The target is the IIB component of a PTS system from the Terrabacteria group.

Target sequence: MNILLICNAGMSTGIMRLRLEDELKRRGIEGSVNAVPLVELDDYIESAEVFLLGPQIRFAKDDVAAKAGNKLTMVIAPQDFGAMNAKKVMDDIIGNGVNV

Starting antibody Fv, numbered sequentially along each chain: VH: QVQLVQSGAEVKKPGSSVKVSCKASGGTSYQEEISWVRQAPGQGLEYLGYIDFDNLDPRYNQKFKGRVTITADKSTSTAYMELSSLRSEDTAVYYCARNGGVLLGGIRLGYWGQGTMVTVSS VL: DVVMTQSPLSLPVTLGQPASISCRSSQSVVEVEGIILLYWFQQRPGQSPRRLIYKASSRASGVPDRFSGSGSGTDFTLKISRVEAEDVGVYYCMQETVDQETFGQGTKLEIK

This is the structural model for those sequences.
């Protein structure tokens, strides 16, 4: 599972990326997590399988989803991002039918 | 074409609840966000909250926290807004609105439902 | 909390003349990668609101060229270069943050 986390660079983004990678490992799911700003999205569209938007860029969900096609595009809820709740985010991804 | 069709007008007594539905049809195959906005007679627009169909985690205007409940049923593409402990000042037209899928920068509240008049009277 | 204050609240205009509506935010409006989260809506009498401007200055599809938006930070403006009869209605600015969406009070545009 290749996850693209789209939000502005910073300590919170880096922590969430690492926690999502740890969650993939804990669940035995092959893949990686990349974190990019919205302006770099086009460089990662083909390689990404799941598109996660940070809450600060929720306004861009429709635009990202249009580029992602049939691939899952979802926004991380503000409380899940603030708490770095990678477990909840992964449960939501799987709950939306992404194969592991 | 995107369409948002809301449930019909309601007359309610103070202290009761109202549940307004908003069915989305048309548009793209990807996930939707539905917002709720109200307008009391002769007054301005007031944002109530929204729900995202993917995480089903609603967000509320703090003014209405505790009285408003927003839910969604992804299988029917329908969002719901329930307002409890109704008062006469809750008399308003209640709108649902959806984001428009415009390139980068998106259009918040790009498509609006027809509105649902909720009248609270004794 | 972010408060959006519109000025004027009532705007009588002569047909064919310009109109200008101010929207002031109590806090700097969120900007992400050059994208300003400031929106304008038009509500004609008896109708649902419709989108007008997004990203502070971008016209929504089907909005005539006589409408323009500008501004940054805390001060924003909607201009109509030549008011037409169909422009009668109430105009609202809106800002968004991760936790809050806030409308201005509305500006009622009327023909003198």
């Amino acid at each position: 599972m290749n996850i693209l986390l789209i939000c502005n660079a910073g300590m919170s983004t880096g922590i969430m990326r690492l926690r999502l990678e740890d969650e993939l490992k804990r669940r035995g799911i092959e893949g990686s997590v990349n974190a990019v700003p919205l302006v770099e999205l086009d460089d990662y569209i083909e390689s990404a399988e799941v598109f996660l938007l940070g809450p600060q860029i929720r306004f861009a969900k429709d635009d990202v989803a249009a580029k992602a096609g049939n691939k899952l595009t979802m926004v991380i809820a503000p409380q899940d991002f603030g708490a770095m709740n990678a477990k909840k985010v992964m449960d939501d991804i799987i709950g939306n039918g992404v194969n592991v | 074409q995107v369409q948002l069709v809301q449930s019909g007008a309601e007359v309610k007594k103070p202290g009761s609840s109202v549940k307004v539905s908003c069915k989305a049809s048309g548009g793209t195959s990807y996930q939707e966000e539905i917002s709720w906005v109200r307008q009391a007679p002769g007054q301005g627009l007031e944002y109530l909250g929204y729900i995202d169909f993917d995480n089903l985690d609603p967000r509320y205007n703090q003014k209405f926290k505790g009285r408003v409940t927003i839910t969604a049923d992804k299988s029917t593409s329908t969002a719901y807004m329930e307002l409890s402990s109704l008062r006469s000042e809750d008399t308003a037209v209640y709108y649902c609105a959806r984001n428009g899928g415009v390139l980068l920068g998106g259009i918040r509240l790009g498509y609006w439902g027809q509105g649902t008049m909720v009248t609270v009277s004794s | 909390d972010v408060v959006m204050t519109q000025s004027p609240l009532s705007l009588p205009v002569t047909l064919g003349q310009p109109a200008s509506i101010s929207c002031r935010s109590s806090q700097s409006v969120v900007e992400v990668e050059g994208i300003i989260l400031l929106y304008w809506f038009q509500q004609r009498p008896g109708q649902s609101p419709r989108r007008l401007i997004y990203k502070a200055s971008s016209r929504a599809s089907g909005v005539p060229d006589r409408f323009s938006g500008s501004g940054s930070g805390t001060d924003f403006t909607l201009k109509i270069s030549r008011v037409e009869a169909e422009d009668v209605g109430v105009y609202y600015c809106m800002q968004e943050t991760v936790d809050q969406e806030t409308f201005g009070q509305g500006t009622k545009l009327e023909i003198k």

All structures and changes in binding described here come from computation, not measurement.

The first mutant combines D to R at heavy-chain position 54 with Y to K at light-chain position 39. The modelled interaction gets much weaker. Heavy-chain D54 forms a salt bridge with target K61, while light-chain Y39 only grazes target F59. The mutant cannot be placed reliably on the target. Arginine may repel K61, but either replacement could be responsible.

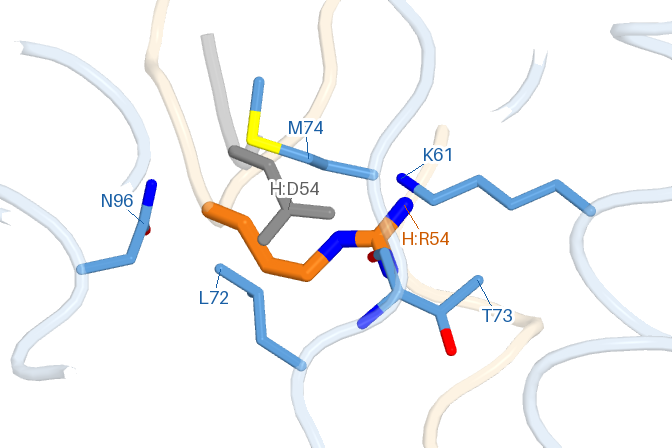
Heavy-chain D to R at position 54 is overlaid on the earlier pose near target K61, M74 and N96, with the old side chain gray, the new one orange and target residues blue. Only one of the repeated predictions is pictured each time, with dashes for its possible hydrogen bonds; the text counts only contacts that most of the models share.

Replacing Y with E at heavy-chain position 50 is predicted to diminish binding sharply. The tyrosine lies against target R58 and hydrogen-bonds to it. Glutamate could in principle pair with arginine, yet no dependable complex emerges, suggesting that the broad ring matters more than another negative charge.

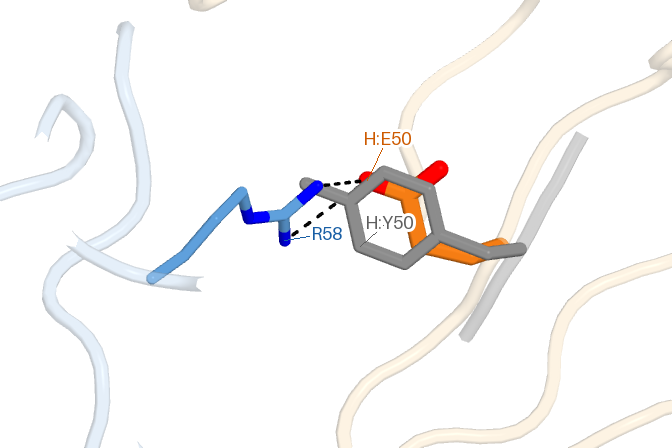
Heavy-chain Y to E at position 50 is shown with target R58.

With N to D at heavy-chain position 99, the modelled interaction gets weaker. The asparagine lightly touches target D62. The mutant's placement is uncertain, but bringing two carboxylates together is a plausible cost.

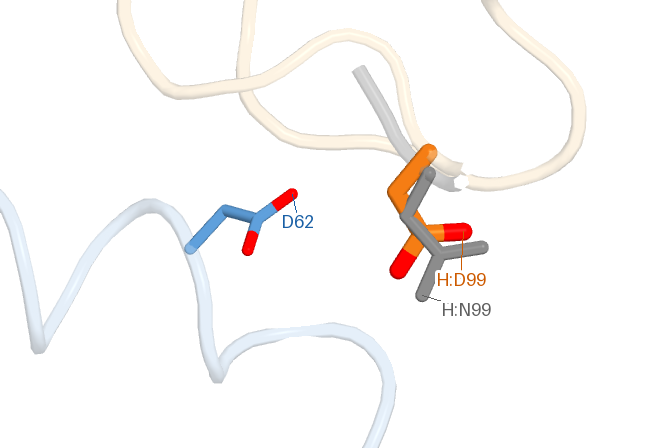
Heavy-chain N to D at position 99 appears beside target D62.

Together, E to Y at heavy-chain position 33 and V to I at light-chain position 32 are predicted to diminish binding greatly. Heavy-chain E33 makes a salt bridge with target R58, and light-chain V32 rests on target F59. Losing the charge pair seems the more drastic change, though there is no trustworthy structure to confirm this.

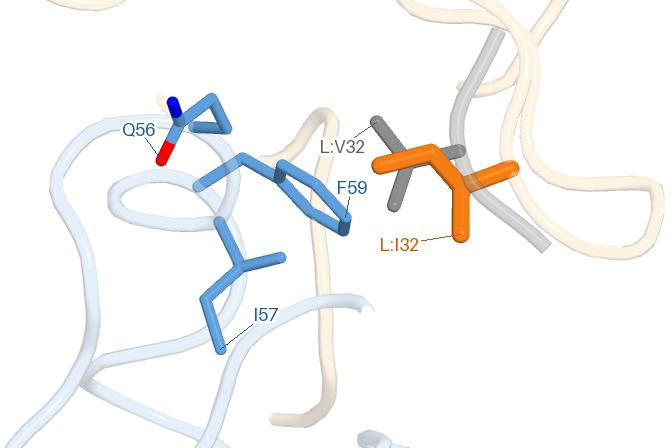
Light-chain V to I at position 32 is overlaid on the earlier pose near target Q56, I57 and F59.

The next mutant has D to L at heavy-chain position 54 and I to G at heavy-chain position 107. The modelled interaction gets stronger. Leucine gives up the salt bridge to target K61 but packs against target M74 and N96, keeping the backbone hydrogen bond to N96. Heavy-chain I107 has no consistent contact, whereas glycine brushes target F59 and D62. Elsewhere, heavy-chain R59 leaves target P78. A nonpolar neighbor may suit the methionine, and glycine may let CDR-H3 settle closer, but their effects cannot be separated. Both replacements are carried forward.

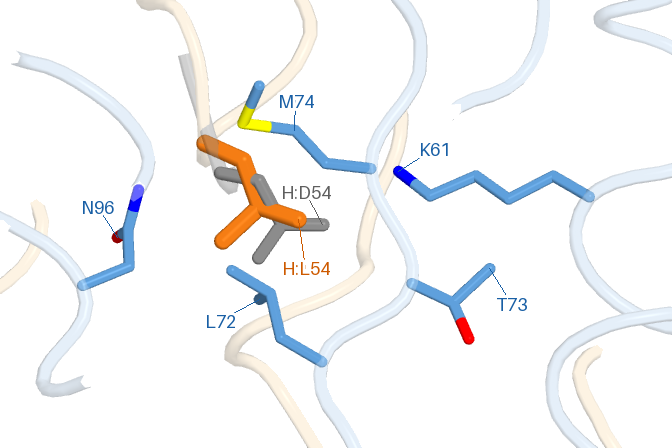
Heavy-chain D to L at position 54 is shown with target K61, M74 and N96.

Against this best design so far, G to A at heavy-chain position 101 makes the modelled interaction much weaker. The glycine backbone hydrogen-bonds to target D62, while alanine holds no lasting contact. In CDR-H2, hydrogen bonds from the L54 backbone to target N96 and from N55 to the target V75 backbone also disappear, although other contacts form. The loop probably needs a shape or a close approach that only glycine allows.

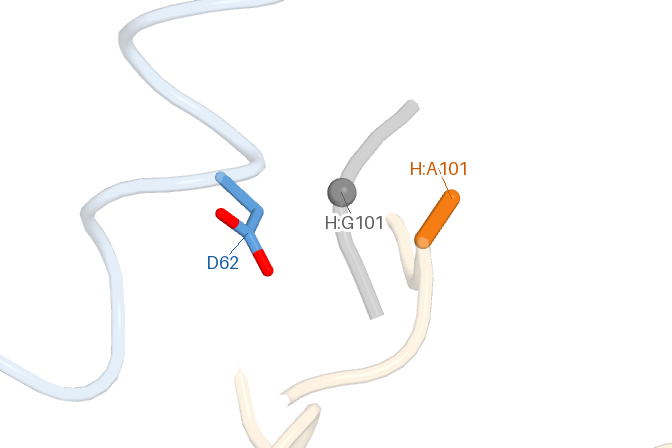
Heavy-chain G to A at position 101 appears with target D62.

Pairing D to K at heavy-chain position 57 with E to W at light-chain position 33 is predicted to diminish binding severely. Heavy-chain D57 lies against target A77 and Q79 and pairs with target K88. Light-chain E33 hydrogen-bonds to the backbone of target L38 and V39. The mutant has no well-defined binding mode, and either the reversed charge or the bulky ring could explain that.

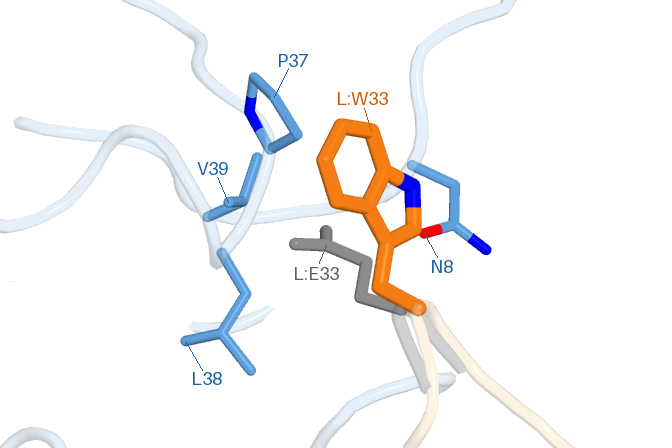
Light-chain E to W at position 33 is overlaid on the earlier pose near target P37, L38 and V39.

After N to K at heavy-chain position 99, the modelled interaction gets far weaker. In the best design so far, this asparagine packs against target D62 and hydrogen-bonds to it. Lysine offers a complementary charge but yields no reliable complex. Since aspartate also fares poorly, the site appears to prefer a compact, neutral amide.

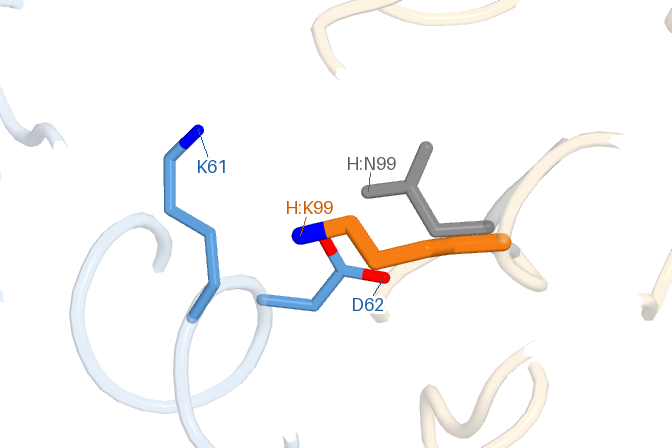
Heavy-chain N to K at position 99 is drawn with target K61 and D62.

A mutant with G to R at heavy-chain position 100 and V to W at heavy-chain position 102 has a much weaker modelled interaction. Tryptophan makes fuller contact with target A66 than valine does, but arginine only skims target D62, losing the glycine's backbone hydrogen bond. CDR-H2 contacts shift as they do with alanine at heavy-chain position 101, suggesting that bulk in this stretch disturbs the wider fit.

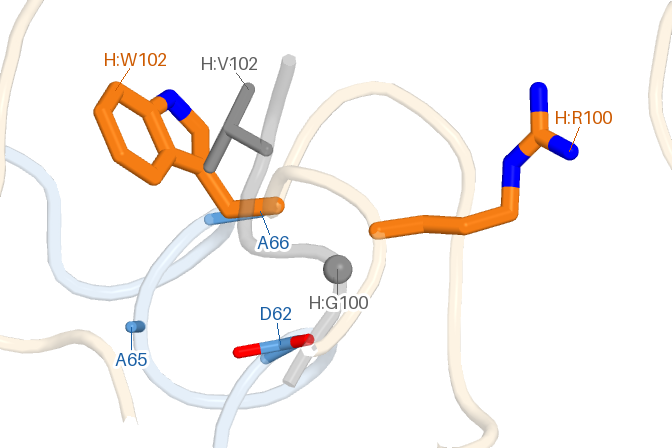
Heavy-chain G to R at position 100 and V to W at position 102 appear with target D62, A65 and A66.

Combining R to I at heavy-chain position 108 with E to D at light-chain position 101 is predicted to boost binding. Heavy-chain R108 presses its positive charge close to target R58, whereas isoleucine hardly reaches that residue. The shorter light-chain aspartate loses a salt bridge to R58. Meanwhile, heavy-chain E33, N55 and R59 gain packing against target R58, A77 and P78, respectively. Relief of repulsion may outweigh the lost bridge, although neither replacement is tested alone. Both are kept.

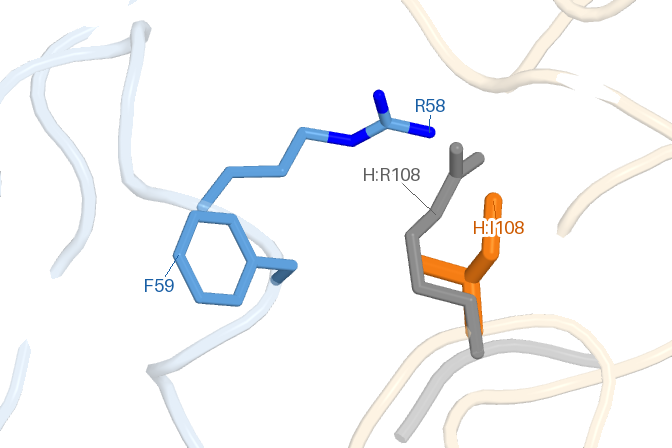
Heavy-chain R to I at position 108 is shown with target R58 and F59.

With E to W at heavy-chain position 33 and G to N at heavy-chain position 101, the modelled interaction gets much weaker. The glutamate's salt bridge to target R58 is no longer possible, and the glycine that bonds to target D62 acquires a side chain. Either could account for the lack of a convincing bound structure.

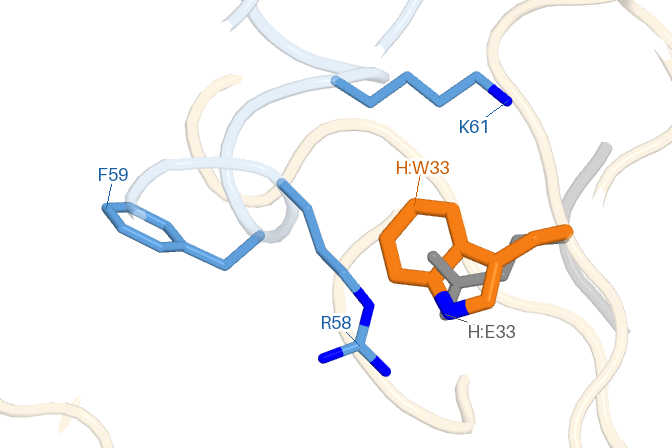
Heavy-chain E to W at position 33 is overlaid on the earlier pose near target R58, F59 and K61.

The replacements L to V at heavy-chain position 54 and G to I at heavy-chain position 106 are predicted to diminish binding greatly. Valine still touches target M74 but loses both the packing and the hydrogen bond with target N96. Isoleucine gives up the glycine's light contacts with target F59, D62 and D63. Heavy-chain packing on target A77 and Q79 also goes, and new contacts elsewhere apparently do not compensate.

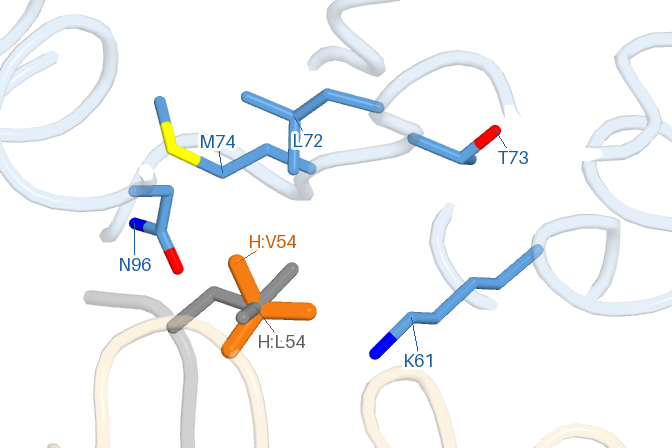
Heavy-chain L to V at position 54 appears with target K61, M74 and N96.

Another mutant carries Y to E at heavy-chain position 50 and L to W at heavy-chain position 54. Its modelled interaction is far weaker. The original residues pack against target R58 and against target M74 and N96, respectively, and their replacements cannot be located with confidence. Because this glutamate is already damaging alone, the result says little about tryptophan.

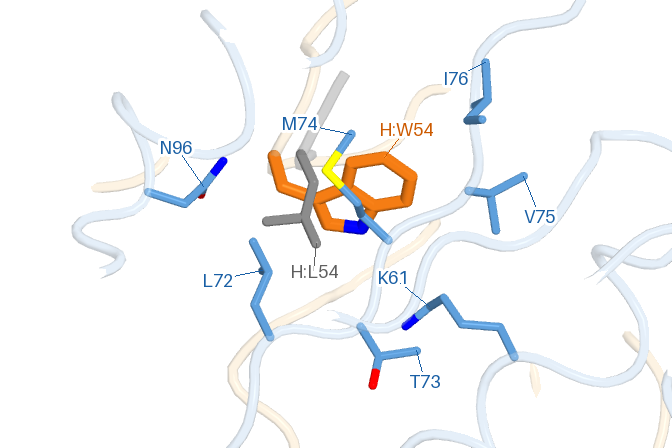
Heavy-chain L to W at position 54 is drawn with target K61, M74, V75 and N96.

Changing Y to W at heavy-chain position 30 and E to V at heavy-chain position 33 is predicted to diminish binding sharply. Heavy-chain Y30 has no stable contact in the best design so far, whereas heavy-chain E33 pairs with target R58. The mutant's geometry is unresolved, but every mutant lacking this glutamate fares badly, which points tentatively to the salt bridge.

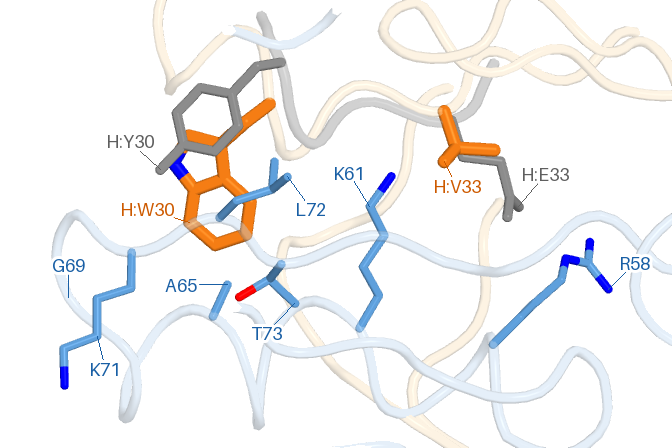
Heavy-chain Y to W at position 30 and E to V at position 33 are overlaid on the earlier pose near target R58, K61 and A65.

When N to Q at heavy-chain position 55 accompanies V to I at light-chain position 32, the modelled interaction gets much weaker. Asparagine bonds to the target V75 backbone and touches target A77, while the longer glutamine instead reaches target M74 and D92. Isoleucine meets target N8 and I57 in place of F59, and heavy-chain D52 loses its salt bridge to target K61. Even conservative lengthening seems able to shift the interface.

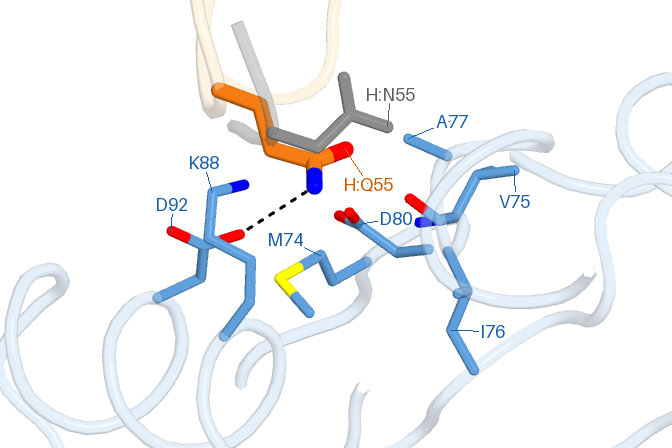
Heavy-chain N to Q at position 55 is shown with target M74, V75, A77 and D92.

Changing Q to N at heavy-chain position 31 is predicted to boost binding. Both residues hydrogen-bond to target K61 through their backbone, so the contacts do not explain the gain. The asparagine joins the best design so far.

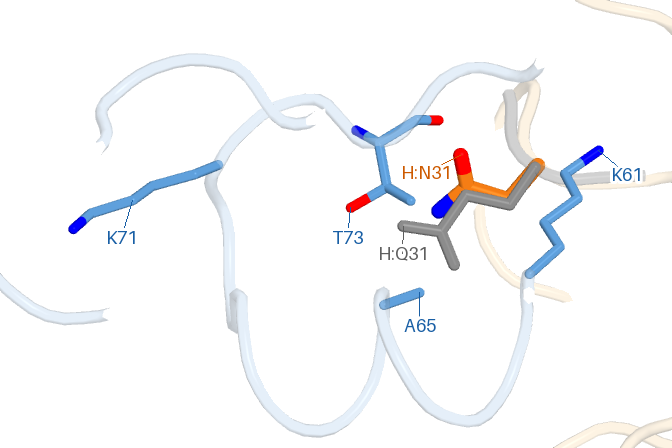
Heavy-chain Q to N at position 31 appears with target K61, A65, K71 and T73.

With E to V at light-chain position 33, the modelled interaction gets far weaker. Glutamate lies against target P37 and L38 and bonds to the backbone of L38 and V39, at a helix start where free amide groups typically welcome a carboxylate. The valine side chain cannot accept these bonds, which probably explains why no credible complex results.

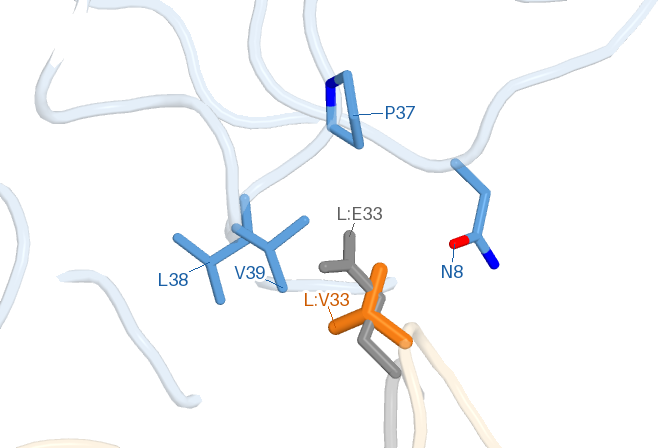
Light-chain E to V at position 33 is drawn with target P37, L38 and V39.

The replacement D to K at heavy-chain position 52 is predicted to diminish binding severely. Aspartate forms a salt bridge with target K61. The mutant's placement is unreliable, but lysine presumably turns that attraction into repulsion.

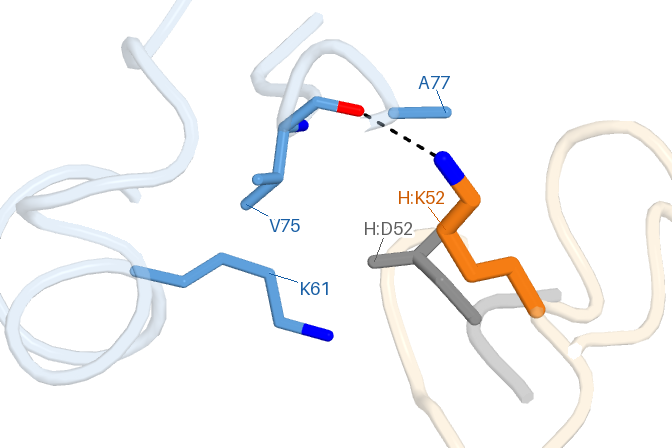
Heavy-chain D to K at position 52 is shown with target K61, V75 and A77.

The best design overall carries heavy-chain N31, L54, G107 and I108 and light-chain D101, and its modelled interaction is much stronger than that of the start. In its confidently predicted interface, heavy-chain G107 and target F59 share a backbone-to-backbone hydrogen bond.

Final sequence: VH: QVQLVQSGAEVKKPGSSVKVSCKASGGTSYNEEISWVRQAPGQGLEYLGYIDFLNLDPRYNQKFKGRVTITADKSTSTAYMELSSLRSEDTAVYYCARNGGVLLGGGILGYWGQGTMVTVSS VL: DVVMTQSPLSLPVTLGQPASISCRSSQSVVEVEGIILLYWFQQRPGQSPRRLIYKASSRASGVPDRFSGSGSGTDFTLKISRVEAEDVGVYYCMQETVDQDTFGQGTKLEIK

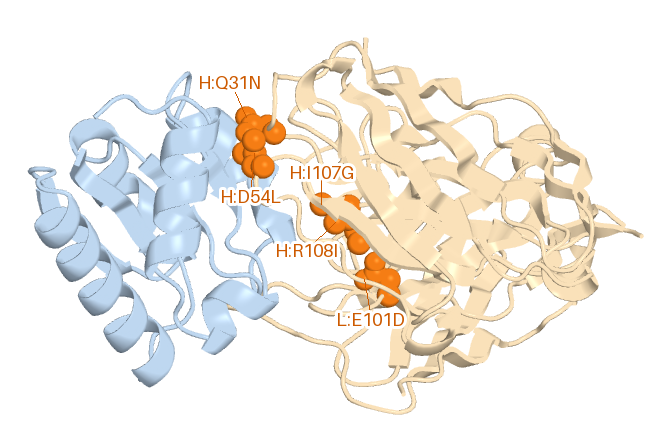
The whole final complex is shown with the target pale blue, the binder pale orange and side chains that differ from the start as orange spheres.

The predictions favor acidic partners for the target's basic residues: heavy-chain E33 and light-chain E96 for R58, and heavy-chain D52 for K61. Target R58 also appears to want the aromatic ring of heavy-chain Y50 and no positive neighbor. Target D62 is best met by neutral heavy-chain N99 and the backbone of heavy-chain G101. Exposed target backbone calls for a carboxylate at light-chain position 33 and, less certainly, a short amide at heavy-chain position 55. Nonpolar packing completes the site, with heavy-chain L54 on target M74 and light-chain V32, I35 and L37 around target F59. The predictions argue against removing the acids at heavy-chain positions 33 and 52 or light-chain position 33, placing a charge at heavy-chain position 99, or enlarging the CDR-H3 glycines that face the target.